The binder covers a surface of strands and adjoining loops, edged by helices, on a type II secretion system protein GspE N-terminal domain-containing protein from unclassified Candidatus Omnitrophota.

The target sequence is: MVADSGIFVNKKGRLGEILLNRKMVVRKQLSRALNIQKKDKRFIGEILTTLGFVSEKDVVAALSAQCKLPYIAIDQYDIKQEVLNIIPRQIAFKYCVVPLDCVGNILSIAMSNPLDFSVLQELKQDTSCEIVPFISTRMEIDHALNNLYGGN

The starting design is a helical minibinder of 63 residues: MSMTKEQFRGILEYAARVIARAKAVFSKEEAERYFELFMRIAKKMKNEEAVEELERLREELKQ

Here is the predicted structure of the unmutated complex.
């Protein structure tokens, strides 16, 4: 349970099982992706997308259902500089997260893999903020990181 | 890309869950900060229906 963050990410179920139940992948496709994951530490959703078995949209839908977290389109959000400063460039790129807004010590972020609880714990420790995650595609995260932090 | 009706509903359900738990686990003051966070999201996305529904949620959670 991730009680320390105050954020209630549903930890039950695995993305692969959700995708199977939604008929977005078949067992052979999932097994192939899982075998690749043994040697490639990427998030399973990224592997499935790279193999062409699912779209990023399908992965977001499955994660949203599994974690009970909403999707957010990062480019629709005007992210203030003082919010960007809460997560330094090195940390944002390391964790693949984008800070969205902050109210007191409550920080909302976009991430592509909310099941990576170590990232949530490390962010809480690094920022001293309670983390409120939203889901975005990996492509949206990468684009935002380069635009917001890499402007020069 | 504009917010779809499904994304809108998802954000409201998330807000209701997070705010209610913050009230129960921490305090009414902490819950108000989460409410402000979600209200900012709704306003920045220029979704007046979301703003109205969040205000309705706030009144329901005052019980």
């Amino acid at each position: 349970m991730v009680a320390d963050s105050g954020i209630f990410v549903n930890k039950k179920g695995r993305l692969g099982e959700i995708l199977l139940n939604r008929k977005m992948v078949v067992r052979k496709q999932l097994s192939r992706a899982l075998n690749i994951q043994k040697k490639d530490k990427r998030f399973i959703g990224e592997i499935l997308t790279t193999l062409g078995f699912v779209s990023e949209k399908d992965v977001v839908a499955a994660l949203s259902a599994q974690c009970k977290l909403p999707y957010i389109a990062i480019d629709q959000y005007d992210i203030k500089q003082e919010v960007l400063n809460i997560i330094p460039r090195q940390i944002a790129f390391k964790y693949c997260v984008v800070p969205l807004d902050c109210v007191g010590n409550i920080l909302s972020i976009a991430m592509s893999n909310p099941l990576d609880f170590s990232v949530l714990q490390e962010l809480k420790q690094d920022t001293s903020c309670e983390i409120v995650p939203f889901i975005s595609t990996r492509m949206e995260i990468d684009h935002a990181l380069n635009n917001l932090y890499g402007g020069n | 890309m504009s917010m779809t009706k499904e994304q809108f509903r998802g954000i409201l359900e998330y807000a209701a869950r997070v705010i209610a738990r913050a009230k129960a686990v921490f305090s009414k003051e902490e819950a108000e900060r989460y409410f402000e966070l979600f209200m900012r999201i709704a306003k920045k996305m220029k979704n007046e229906e979301a703003v109205e529904e969040l205000e309705r949620l706030r009144e329901e959670l005052k019980q």

All structures and changes in binding described here are predictions, not measurements. Each mutant is made from the running best, initially the starting design, and compared with it.

The first mutant changes serine 2 to histidine and arginine 21 to tryptophan, and is computed to be neutral. Neither position, in the opening loop and helix 1 respectively, holds a steady contact with the target before or after. Even a large aromatic ring seems to add little without a partner, and the starting design stays.

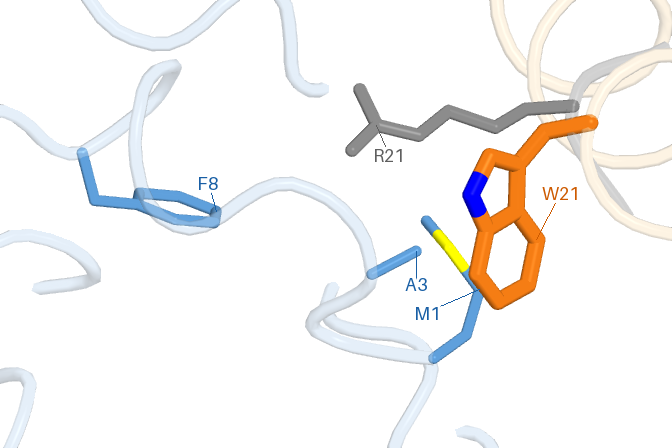
Arginine 21 to tryptophan, with the old side chain in gray, the new one in orange and target Met1, Ala3 and Phe8 in blue. Here and below, any dashes link polar atoms that lie close in one sampled model; the discussion ignores those that don't recur across predictions.

Pairing arginine 21 to lysine with phenylalanine 38 to glycine is computed to be strongly unfavorable, and the binder can no longer be placed reliably. Binder Phe38, in helix 2, rests against target Phe134. Glycine removes that ring and tends to destabilize helices, making it a likelier cause than the conservative lysine, although the two are not tested separately.

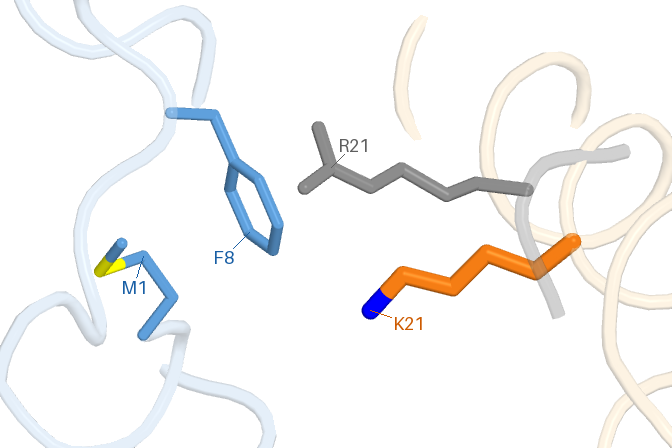
Arginine 21 to lysine, with target Met1 and Phe8.

In helix 2, arginine 33 to phenylalanine together with methionine 45 to glycine is computed to be highly unfavorable. The original side chains lie against target Val103 and Ile72, respectively, whereas the mutant has no dependable bound arrangement. Uncovering Ile72 or replacing a flexible arginine with a rigid ring could each be responsible.

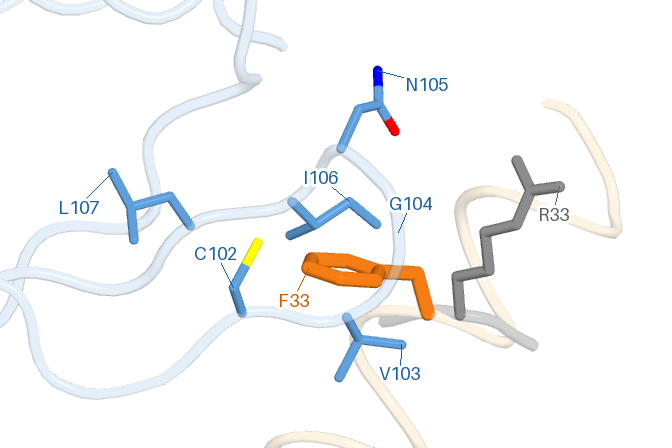
Arginine 33 to phenylalanine, laid onto the earlier design's pose, with target Val103, Asn105 and Ile106.

Glutamate 36 to valine, also in helix 2, is computed to make no appreciable difference. Both side chains touch target Val103, and binder Tyr34 gains a contact with target Phe8. The position apparently does not depend on its negative charge, but the substitution is not kept.

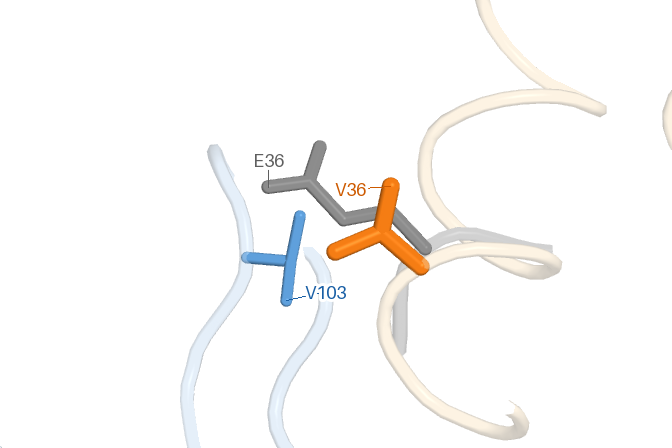
Glutamate 36 to valine, with target Val103.

Changing glutamate 30 to tryptophan is computed to be unfavorable. From helix 2, the glutamate only grazes target Asn105, Ile106 and Glu130. Tryptophan settles against them, while binder Arg33 gains a hydrogen bond to target Asn105 and a contact with Ile106. These gains do not explain the result, which shows that a more extensive interface need not be predicted to bind better.

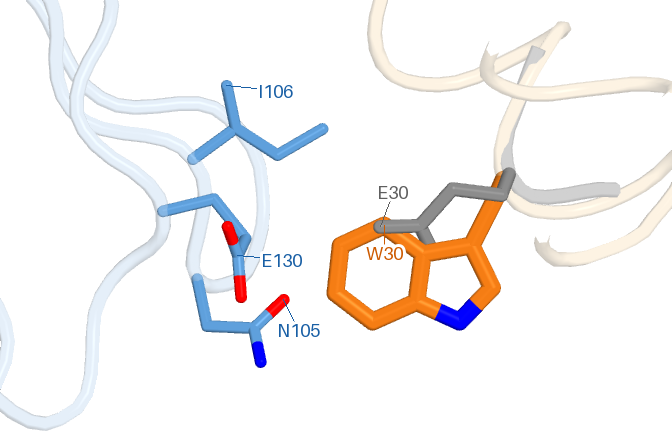
Glutamate 30 to tryptophan, with target Asn105, Ile106 and Glu130.

On its own, methionine 45 to arginine is computed to be strongly unfavorable. Methionine offers target Ile72 a nonpolar partner; with arginine, the binder's placement becomes uncertain. A charged group is costly to remove from water, and an isoleucine cannot compensate, so this site probably calls for a hydrophobic side chain.

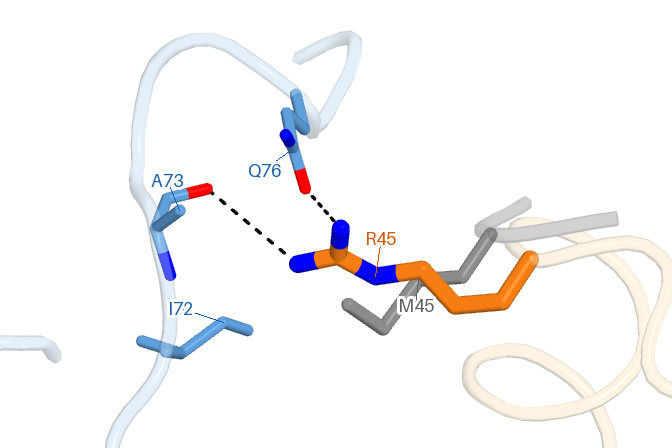
Methionine 45 to arginine, with target Ile72, Ala73 and Gln76.

One position earlier, lysine 44 to tyrosine is computed to be very unfavorable. Lysine lies along target Tyr77 and hydrogen bonds to the backbone of Asp78. Tyrosine preserves both interactions, adding packing against target Gln76 and Asp78 and a hydrogen bond to the Gln76 backbone. The contacts alone do not account for the loss, but removing a positive charge near target Asp78 and Asp101 may.

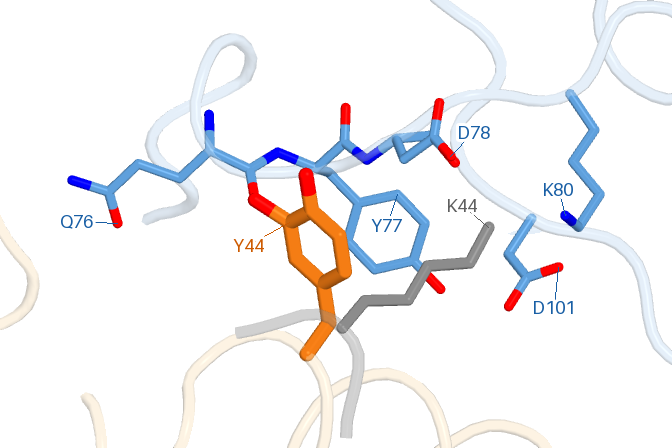
Lysine 44 to tyrosine, with target Gln76, Tyr77, Asp78 and Asp101.

For arginine 40 to tryptophan, the computed effect is strongly unfavorable. This helix 2 arginine forms a salt bridge with target Asp101, donates a hydrogen bond to the backbone of Cys102 and leans on Val103. Tryptophan offers nonpolar surface but no charge to pair with the aspartate, which plausibly explains why no convincing complex emerges.

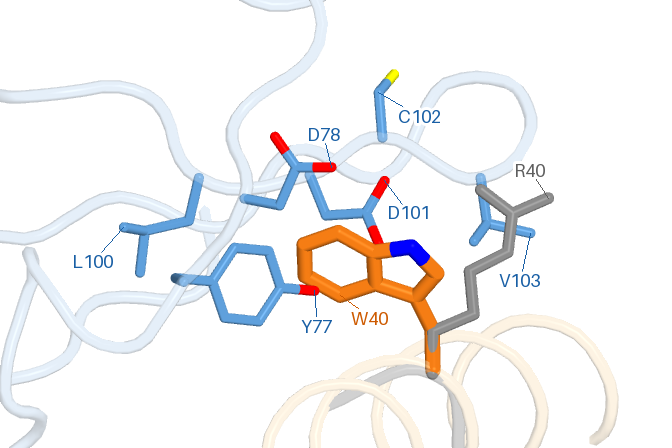
Arginine 40 to tryptophan, laid onto the earlier design's pose, with target Asp101, Cys102 and Val103.

A helix 1 mutant combining tyrosine 14 to leucine with arginine 21 to isoleucine is computed to be highly unfavorable. The tyrosine nestles among target Leu69, Pro70, Val132 and Phe134 and hydrogen bonds to the backbone of Pro133. Leucine, shorter and without a hydroxyl, loses that bond and the Val132 contact. Binder Ile21 now touches target Ile7 and Phe8, and binder Arg17 and Tyr34 also engage Phe8, but these gains do not compensate. Losing the tyrosine is the likely cause, though it is not isolated.

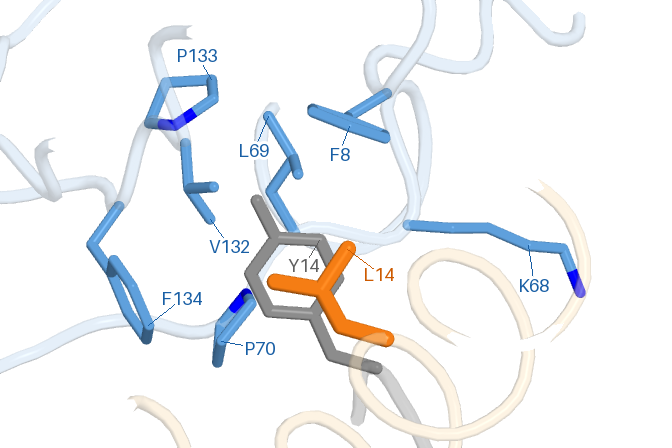
Tyrosine 14 to leucine, with target Leu69, Pro70, Val132, Pro133 and Phe134.

Leucine 37 to arginine is computed to be strongly unfavorable, leaving the binding geometry unresolved. The leucine projects from helix 2 onto the target strands at Asp101, Val103, Ser108 and Val132. Although an aspartate is close by, the space beside the valines probably suits a compact nonpolar side chain better than a long, charged one.

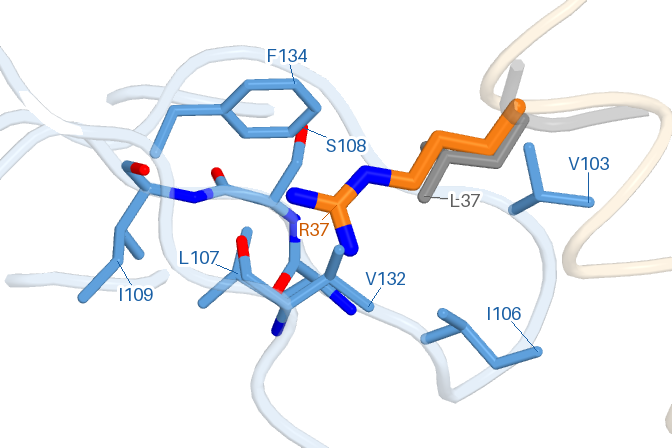
Leucine 37 to arginine, laid onto the earlier design's pose, with target Val103, Ser108 and Val132.

In helix 3, valine 51 to isoleucine is computed to be favorable, and this mutant becomes the running best. Neither residue makes a lasting contact with the target, but binder Ile41 now reaches target Ile72. The extra methylene group may act indirectly, adjusting how the binder's helices fit together.

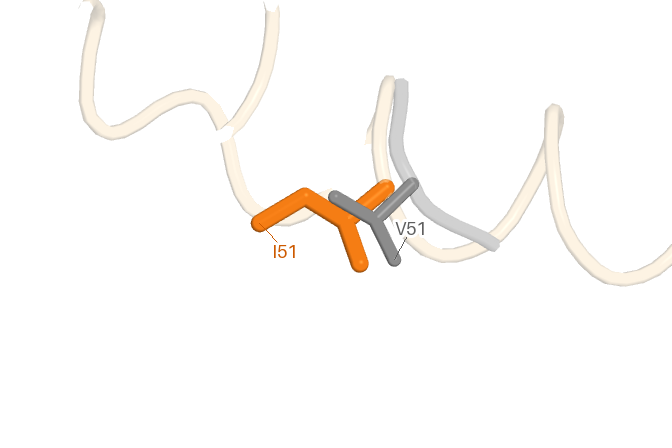
Valine 51 to isoleucine, with no target residue close enough to be drawn.

On this new background, isoleucine 11 to methionine is computed to be unfavorable. Both residues reach from helix 1 to target Pro70, so the contacts offer no explanation. One possibility is that the more flexible methionine gives up more freedom to make the same contact.

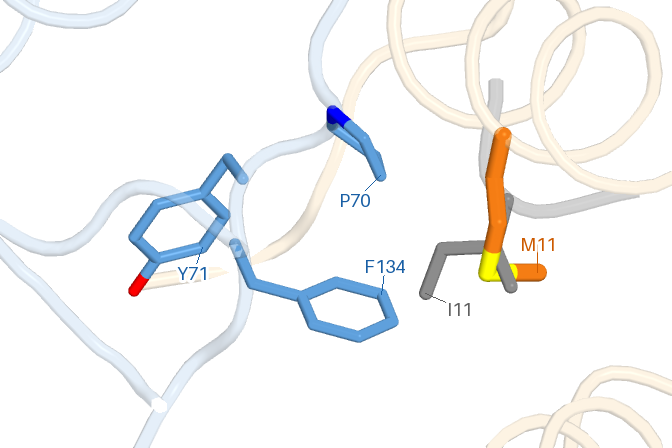
Isoleucine 11 to methionine, with target Pro70, Tyr71 and Phe134.

Together, leucine 37 to tyrosine and lysine 44 to asparagine are computed to be very unfavorable, and no trustworthy complex is predicted. Tyrosine may crowd the target strands where leucine fits, while asparagine lacks lysine's charge and its reach toward target Asp78. Both positions are already sensitive to single substitutions, so either could contribute.

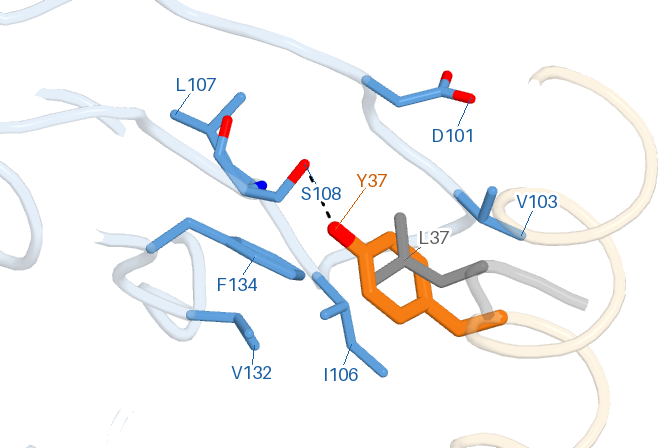
Leucine 37 to tyrosine, with target Asp101, Val103, Ser108 and Val132.

Combining phenylalanine 26 to tyrosine with methionine 45 to leucine is computed to be favorable, and both substitutions join Ile51 in the running best. Position 26, in helix 1, has no stable target contact with either ring. Binder Leu45 keeps the contact with target Ile72 and adds Tyr77, consistent with a hydrophobic preference here. Meanwhile, binder Ile11 gains target Phe134, and binder Ile41 loses target Ile72. Leucine offers the more direct explanation, but the tyrosine may also contribute.

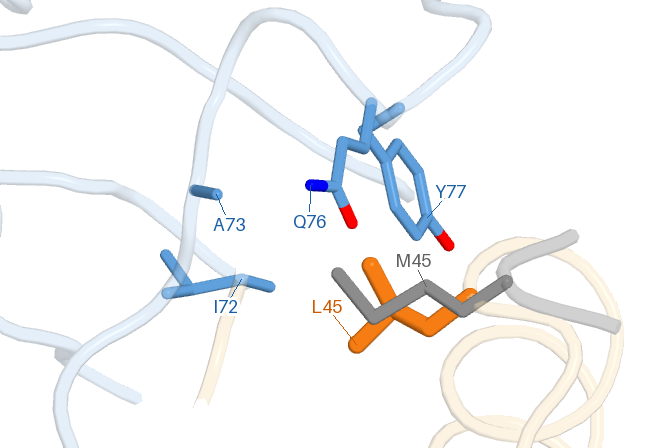
Methionine 45 to leucine, with target Ile72, Ala73, Gln76 and Tyr77.

Glutamine 7 to serine, made alongside alanine 42 to leucine, is computed to be favorable, and both are carried forward. In helix 1, the glutamine rests on target Tyr71, which the smaller serine only brushes. Position 42, in helix 2, has no persistent target contact before or after. The new contact appears elsewhere, between binder Met1 and target Val60. Serine may leave room for the binder's N terminus, or leucine may firm up the fold; their effects cannot be separated.

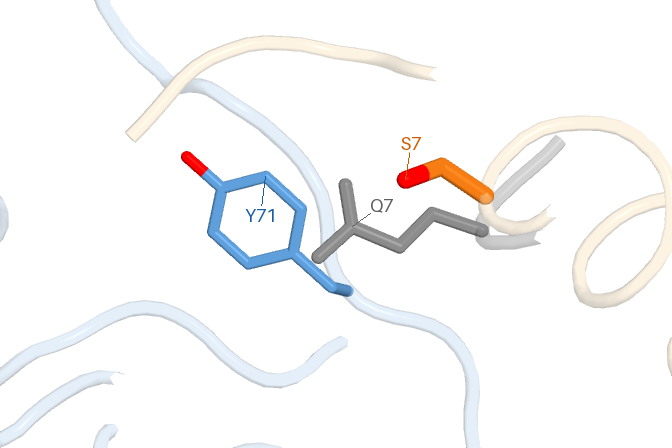
Glutamine 7 to serine, with target Tyr71.

The mutant carrying isoleucine 11 to glutamine and isoleucine 41 to leucine is computed to be strongly unfavorable. Binder Gln11 still touches target Pro70 but loses Phe134, while binder Leu41, in helix 2, retains target Tyr77 and Phe134 and adds Ile72. Binder Met1 also loses its packing against target Lys57 and Val60 and its backbone hydrogen bond to Tyr71. A polar amide on a nonpolar patch is a plausible cause, though the altered branching at position 41 may matter too.

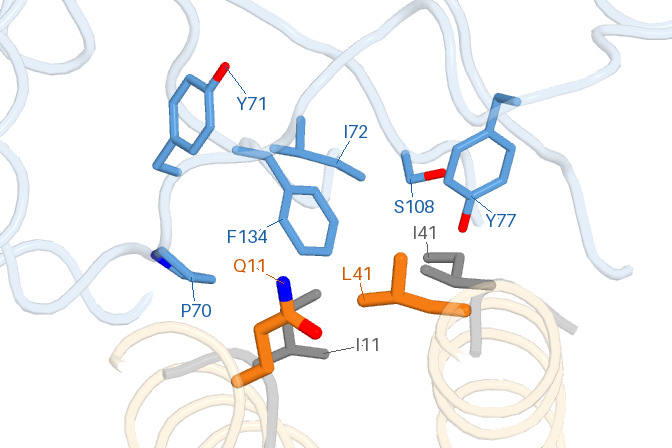
Isoleucine 41 to leucine and isoleucine 11 to glutamine, with target Pro70, Ile72, Tyr77 and Phe134.

The best design overall therefore carries glutamine 7 to serine, phenylalanine 26 to tyrosine, alanine 42 to leucine, methionine 45 to leucine and valine 51 to isoleucine. Its binding is computed to be far more favorable than that of the starting design, and its interface is modelled with confidence.

Its sequence is: MSMTKESFRGILEYAARVIARAKAVYSKEEAERYFELFMRILKKLKNEEAIEELERLREELKQ

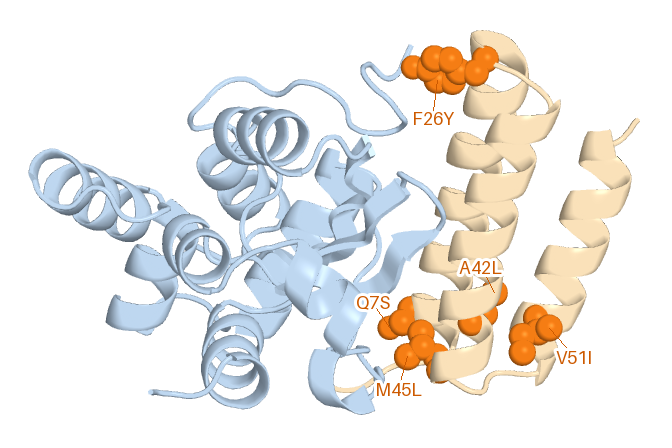
The whole final complex, with the target in pale blue, the binder in pale orange and the side chains that differ from the start as orange spheres.

Against this target, the predictions favor a hydrophobic center supported by specific polar contacts. On binder helix 1, they favor isoleucine at position 11, against target Pro70 and Phe134, and tyrosine at 14, which both packs and hydrogen bonds to the target backbone. On helix 2, they favor a compact leucine at 37 against the strands, and nonpolar side chains at 38, 41 and 45 to cover target Phe134, Tyr77 and Ile72. Long, positively charged residues suit positions 40 and 44, both of which form salt bridges with target Asp101 in the final model. Binder Met1 and Met3 extend the interface around target Tyr71.

The predictions disfavor arginine at 37 or 45, aromatic rings in place of the charges at 40 and 44, tryptophan at 30 and, less certainly, glycine in the contacting helix. Added contacts alone are a poor guide, whereas a modest change away from the interface, such as isoleucine at 51, can improve predicted binding.